The target was a transmembrane protein from Hyphomicrobiales, possibly a single domain of it.

Target sequence: MWRGSANIGLMCIGLLYLTAEVQGQAMTPMRGEITSYADEFAVRVAPHNPYRHRIEVAIRVYDEKFRPIRARVSDSRIGLAGGATRRVLVIVPFEGTRNRRVRICAESIPYPKATTRIRAQICGRFMARRVQ

Starting nanobody, numbered sequentially along the chain: QVKLEESGGGSVQTGGSLRLTCAASGRFIEFVNMGWFRQAPGKEREFVSGINAVTNKKGYADSVKGRFTISRDNAKNTVDLQMNSLKPEDTAIYYCAAVVVTISDGKITSEQYWGQGTQVTVSS

Here is the predicted structure of the unmutated complex.
Amino acid sequence: MWRGSANIGLMCIGLLYLTAEVQGQAMTPMRGEITSYADEFAVRVAPHNPYRHRIEVAIRVYDEKFRPIRARVSDSRIGLAGGATRRVLVIVPFEGTRNRRVRICAESIPYPKATTRIRAQICGRFMARRVQ
Amino acid sequence: QVKLEESGGGSVQTGGSLRLTCAASGRFIEFVNMGWFRQAPGKEREFVSGINAVTNKKGYADSVKGRFTISRDNAKNTVDLQMNSLKPEDTAIYYCAAVVVTISDGKITSEQYWGQGTQVTVSS
């Protein structure tokens, strides 16, 4: 397709001009395996604000189908200055299972006053094993 | 790497007590979960007890609950296993174990390390 029209040259790219790319936020680590000697496990994650302005980040924990999981989070909602990073401790019970797969997500609305508000969500995937 | 040194094994009569100690040393480590496994002759190695780092949450195998107590000295990176009301079926080589958690290239890895083992013998 020709993007030339009003500078669609590519086109559609005219249509593409209407889409805003959402700058995601970074978080580390994004995956891993944890071995626990008790009925819960802990993961320390470090969300990072890639924008030049302050954002508020929520740390949420889900199962593989994105259903919320009960967890303890040291700071579940944090303000991050531009370029800042903060370490957050997440503690998840096994609730009777020997293996548990979870997603730990950093969630924000980077431009909350914009006409079109886009929710950014970056998730790490973790598998934990209880030895007993 | 991580080095684990056990002490405190030995022989006792049924009903007796022993206290095992394990010291962990080595390079800087973010998390070190510590605990004990045992292996009796002709059997597979089994979990006995452990403590997770950070939360200090404890785990016990059903066969030792109420008789064994695990404790940790965070300053020294040591873990003790107080074994009371010992029975002949507690006879085994007891291995200290540690789970070291590292973060590299955005990924968490967990590695389990083992001591050389200490013999515990409980006679009738």

All structures and outcomes here came from computed predictions, and no affinity was measured.

The first candidate, M34->V with I51->Y and I108->V, was predicted to be strongly affinity-lowering and was dropped. Binder M34 and I51 had only grazed target Y37, but I108 in CDR3 had packed against target P29, I34 and F126 and made a backbone hydrogen bond to R31. Valine may have filled that hydrophobic patch less well, though the candidate had no reliable pose to show it.

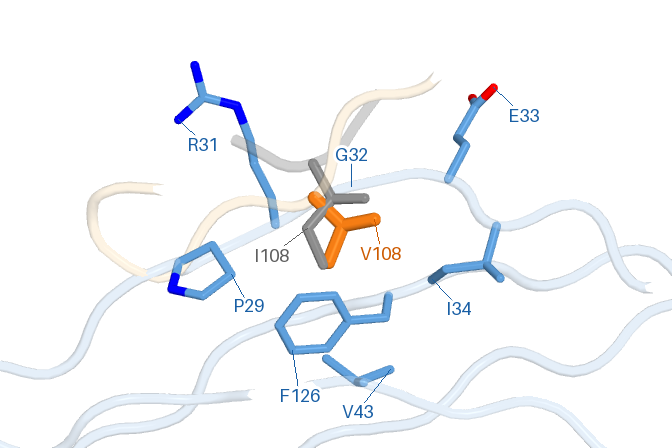
I108->V overlaid on the earlier pose near target P29, I34 and F126, with the old side chain gray, the new one orange and target residues blue. In every panel, a dashed line is a polar contact in that particular model; only those that persist from model to model count as bonds in the text.

Following G35->Q, K57->F and S110->G, the modelled complex was far less stable. In CDR2, binder K57 had lain against target A38 and E40 and formed a salt bridge with D39, which phenylalanine cannot do. Binder S110 had hydrogen-bonded to the backbone of target E33. Either loss might have mattered, but no convincing pose emerged.

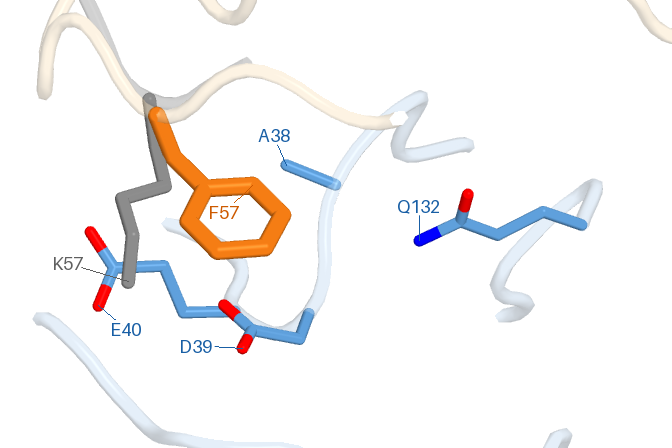
K57->F overlaid on the earlier pose beside target A38, D39 and E40.

In silico, F31->N with K58->H sharply lowered affinity. Binder F31 in CDR1 had made no consistent contact, and K58 had only brushed target Y37 and A38, so the contacts did not explain why the binding mode became uncertain.

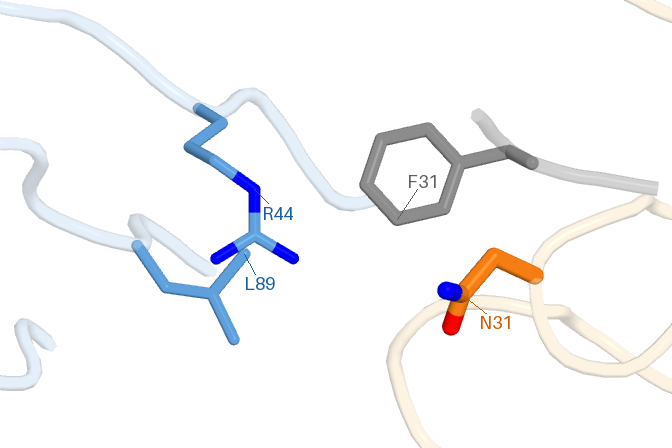
F31->N overlaid on the earlier pose near target R44 and L89.

I read F31->M, G50->L and G106->A as a large predicted loss for binding, again without a dependable pose. Binder G50 had sat at the edge of target Y37, while G106 had paired backbone to backbone with target M30. A glycine leaves room and allows unusual backbone angles, and either property could have been needed.

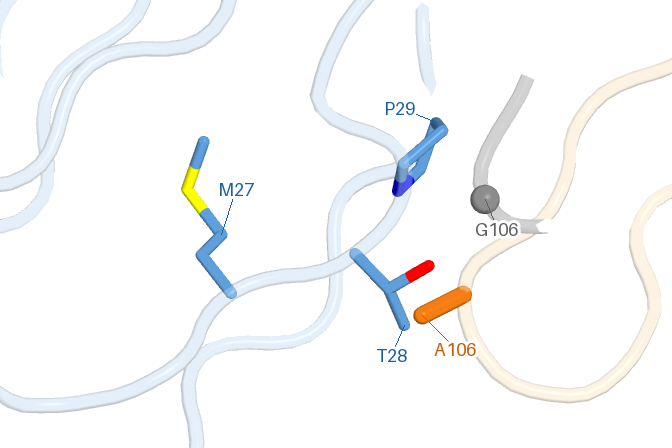
G106->A overlaid on the earlier pose beside target M27, T28 and P29.

The candidate with N33->L, K58->S and I108->F was predicted to weaken affinity greatly and could not be placed with confidence. Binder N33 had packed on target Y37 and hydrogen-bonded to the backbone of T35, a bond leucine's side chain cannot make. Phenylalanine may also have been too bulky for the patch that I108 occupied. The starting design remained the running best.

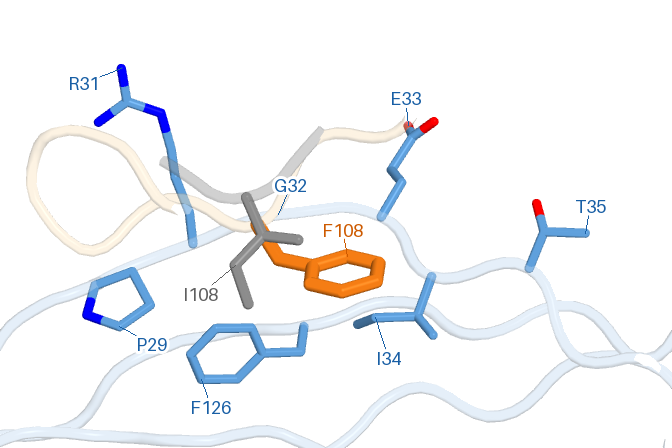
I108->F overlaid on the earlier pose among target P29, I34 and F126.

After V54->L and Q112->E, the computed complex was more stable, and this candidate became the running best. Binder L54 kept valine's contact with target L89 and also reached A42, as suits a longer hydrophobic side chain. Binder E112 gave up glutamine's hydrogen bond to target Y37 and came just within reach of R129, an opposite charge. The like-charge approach of binder K107 to target R31 also disappeared. Any of these changes could have contributed.

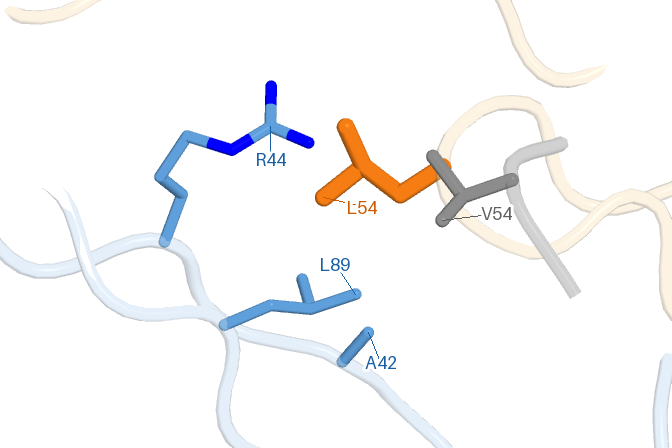
V54->L beside target A42, R44 and L89.

The calculations had G50->L with K107->R lowering affinity steeply, leaving no trustworthy pose. Binder K107 had packed on target R31, and arginine kept a positive charge at that spot. Leucine at binder position 50 had now appeared in two heavy losses, which suggested crowding near target Y37, although it was never tested alone.

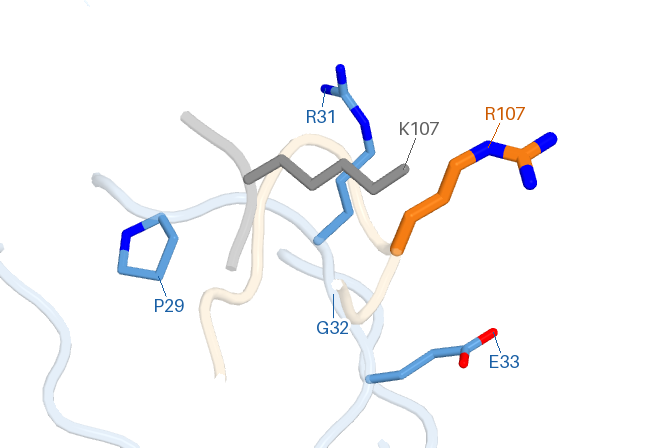
K107->R overlaid on the earlier pose near target R31, G32 and E33.

To my eye, K57->Y with E112->H was a major loss for predicted binding. Binder K57 had rested on target A38 and E40, and E112 had lain near R129. Both substitutions removed a charge complementary to the nearby target surface, a plausible cause that the uncertain pose could not confirm.

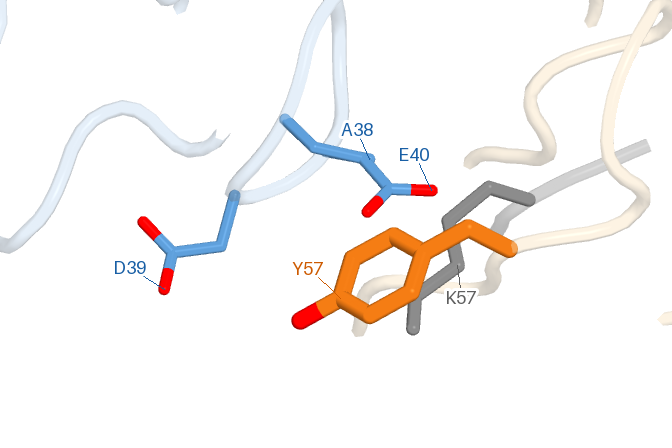
K57->Y beside target A38, D39 and E40.

The G35->K and V99->Y candidate came out as strongly affinity-lowering in the prediction, with no settled pose. Binder V99 had packed on target Y37, and G35 had just touched it. Two much larger side chains probably left that tyrosine too little room.

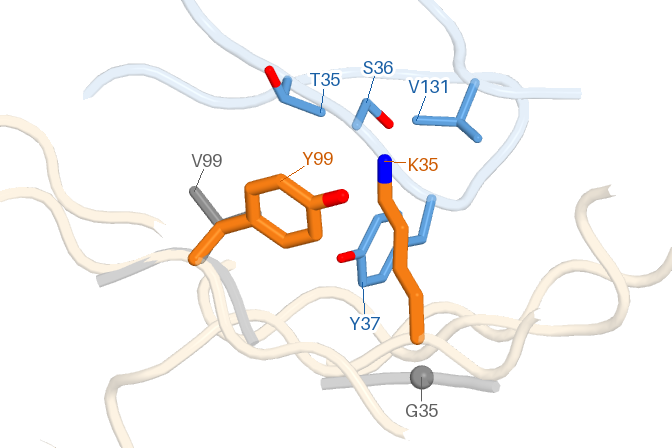
V99->Y and G35->K overlaid on the earlier pose around target T35, S36, Y37 and V131.

With N33->Y and G106->W, the modelled complex was much less stable and its arrangement unresolved. Large rings replaced small residues that had hydrogen-bonded to the target backbone, binder N33 at T35 and G106 at M30. Such close approaches may not have accommodated the bulk.

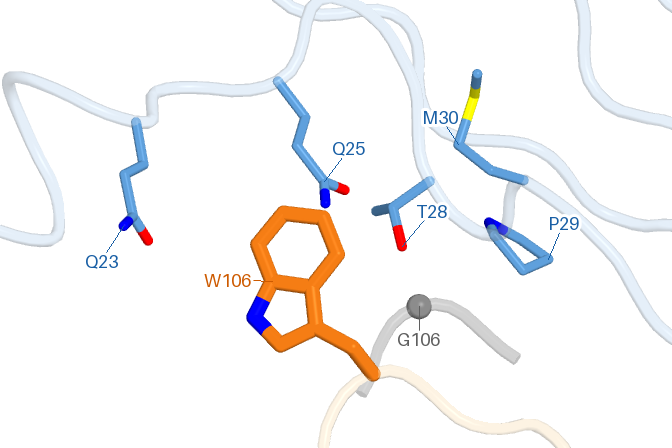
G106->W overlaid on the earlier pose near target T28, P29 and M30.

In silico, N52->S with G106->R cut affinity severely. Binder R106 kept the backbone bond to target M30, packed on it and added a bond to R31. Binder S52, however, lost the hydrogen bonds that asparagine had made to target S36 and the backbone of Y37 and E40. Serine was probably too short, making this the likelier cause, though it was not isolated.

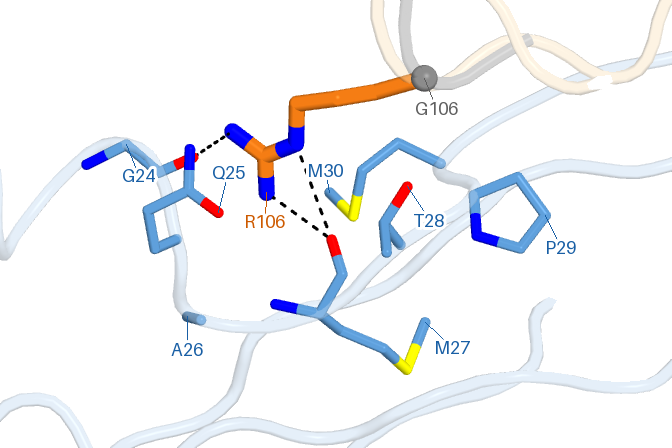
G106->R alongside the target stretch from G24 to M30.

I took A98->I with G106->F to be a heavy loss for computed binding. Binder I98 grazed target Y37 just as alanine had. Binder F106 only skimmed target P29, M30 and R31 and lacked glycine's backbone bond to M30, suggesting that CDR3 had loosened there.

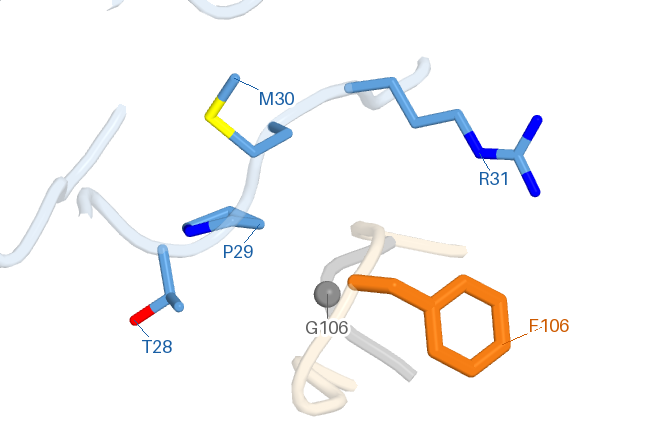
G106->F near target T28, P29, M30 and R31.

The candidate carrying V99->T and E112->F was predicted to be roughly affinity-preserving and was not carried forward. Binder T99, similar in size to valine, traded packing on target Y37 for a hydrogen bond to it. Binder F112 left target R129 and packed on T35, while N52 gained packing on S36. These exchanges apparently balanced, and they showed that a negative charge at 112 was not indispensable.

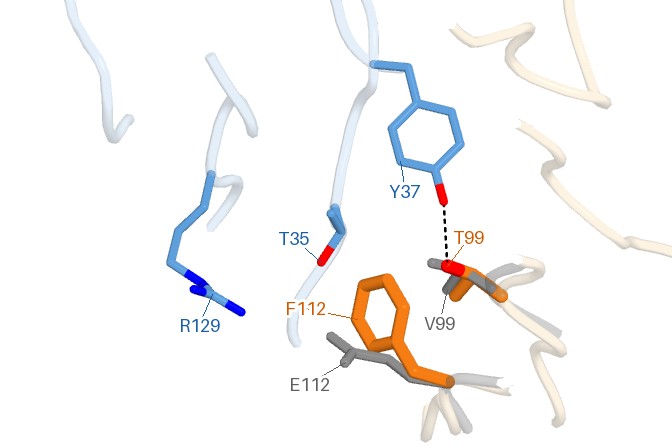
V99->T and E112->F among target T35, Y37 and R129.

Following N33->R, I51->Y and G106->Y, the predicted complex was far less stable and had no reliable geometry. All three enlarged the binder: N33 had bonded to target T35, I51 had bordered Y37, and G106 had paired with M30. Each position had featured in earlier losses, but always alongside other substitutions, so the blame could not be divided.

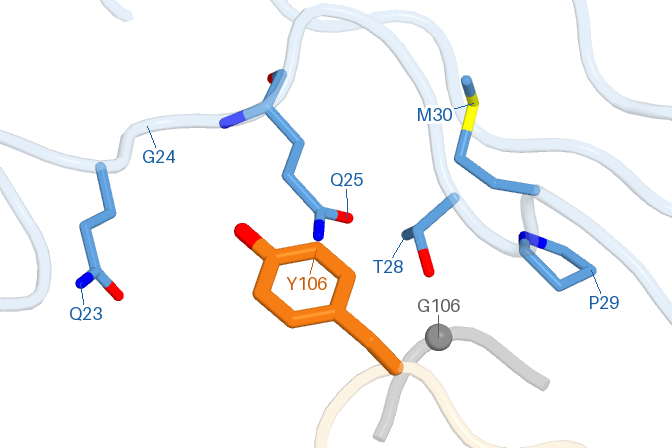
G106->Y overlaid on the earlier pose near target T28, P29 and M30.

By calculation, K107->Y with I108->L raised affinity, and this candidate became the running best. Binder Y107 packed on target R31 as lysine had, but offered an uncharged ring, generally a good partner for arginine. Binder L108 kept target P29 and I34, lost F126, and extended its backbone bonding from R31 to E33. Binder L54 also gained contact with target V43. Better pairing of CDR3 with the target strand was a plausible explanation, with the credit shared between the substitutions.

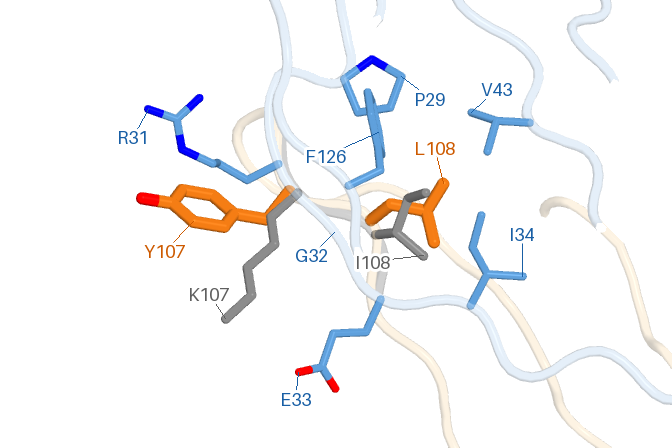
I108->L and K107->Y along target P29 and R31 to I34.

As I saw it, I29->V with V32->T was a non-event for predicted binding, and the running best stood. Neither CDR1 position contacted the target consistently, before or after. Elsewhere, binder N33 gained contacts with target S36 and the Y37 backbone, and T55 with E40. Against that, binder E30 lost a salt bridge to target R87, N52 its bond to Y37, and L54 its contact with V43.

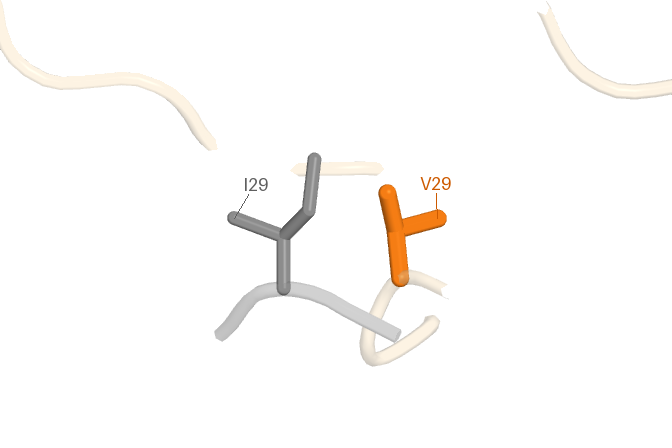
I29->V with the old binder overlaid on the new pose and no target residue close enough to be drawn.

The F31->P, G50->N and K58->D candidate was computed to be strongly affinity-lowering. Binder N50 packed on target Y37, which glycine had only grazed, and A97 and A98 also gained contacts with that tyrosine. But P31 and D58 lost their predecessors' light contacts, binder N33 its bond to target T35, E30 its salt bridge to R87, and framework F47 its packing on V131. Proline may have distorted CDR1, or N50 may have shifted the fit around target Y37.

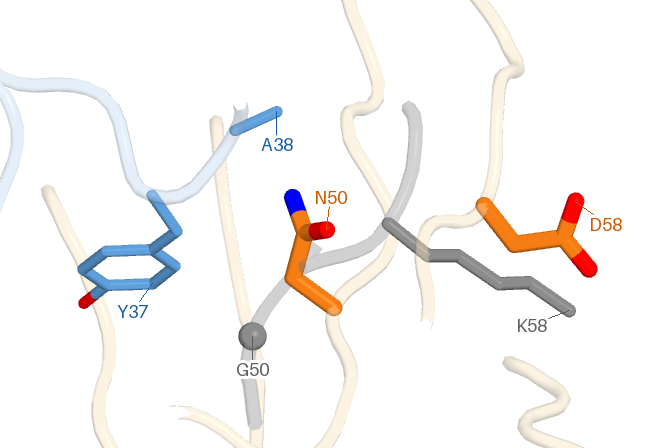
G50->N and K58->D beside target Y37 and A38.

After I29->V, V32->T and A53->L, the modelled complex was more stable, and this candidate became the running best. The first two had been neutral as a pair, which pointed to A53->L, at least in their company. Yet binder L53 made no consistent target contact, nor did V29, and T32 only brushed target T35, so the effect was presumably indirect. The N33 gains and the N52 and L54 losses seen with the pair recurred. In addition, binder K57 left target A38, and E30 formed a salt bridge with target R44.

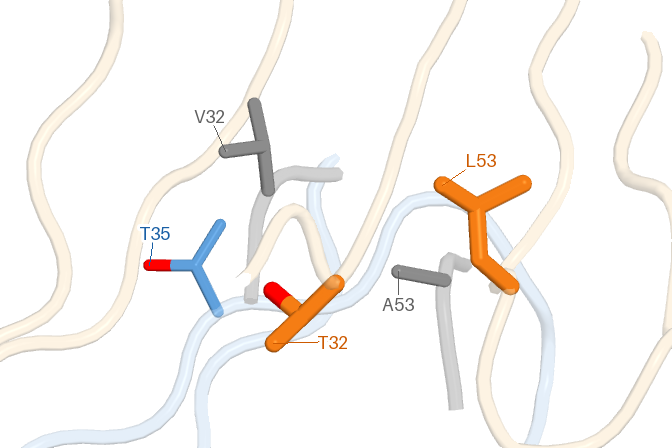
V32->T and A53->L with target T35.

That candidate was the best overall, with a confidently modelled interface and far better predicted binding than the start. It carried I29->V, V32->T, A53->L, V54->L, Q112->E, K107->Y and I108->L.

Final sequence: QVKLEESGGGSVQTGGSLRLTCAASGRFVEFTNMGWFRQAPGKEREFVSGINLLTNKKGYADSVKGRFTISRDNAKNTVDLQMNSLKPEDTAIYYCAAVVVTISDGYLTSEEYWGQGTQVTVSS

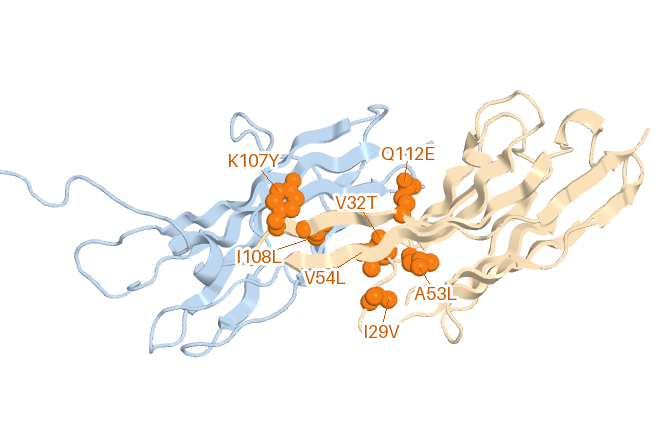
The whole final complex, with the target pale blue, the binder pale orange and side chains that differ from the start as orange spheres.

The predictions favored a binder that enclosed target Y37 without crowding it. Framework F37 and F47 supplied aromatic packing there and on target V131, helped by A97 and a valine-sized residue at 99. Binder N33 and N52 supplied amides for hydrogen bonds along target T35 to E40. In CDR3, they favored G106, aromatic Y107, aliphatic L108 and S110 running along target M30 to T35, with I103 and L108 on P29. In CDR2, they favored L54 on target A42 and L89, T55 on I91, and leucine at 53 just off the interface. Complementary charges lined the edges, with binder E30 at target R44, K57 by E40, and the more replaceable E112 at R129.

Judging from combined substitutions, the predictions argued against enlarging binder G35, G50 or G106, replacing N33, N52 or F31, and putting an aromatic ring at 51, 57, 99 or 108.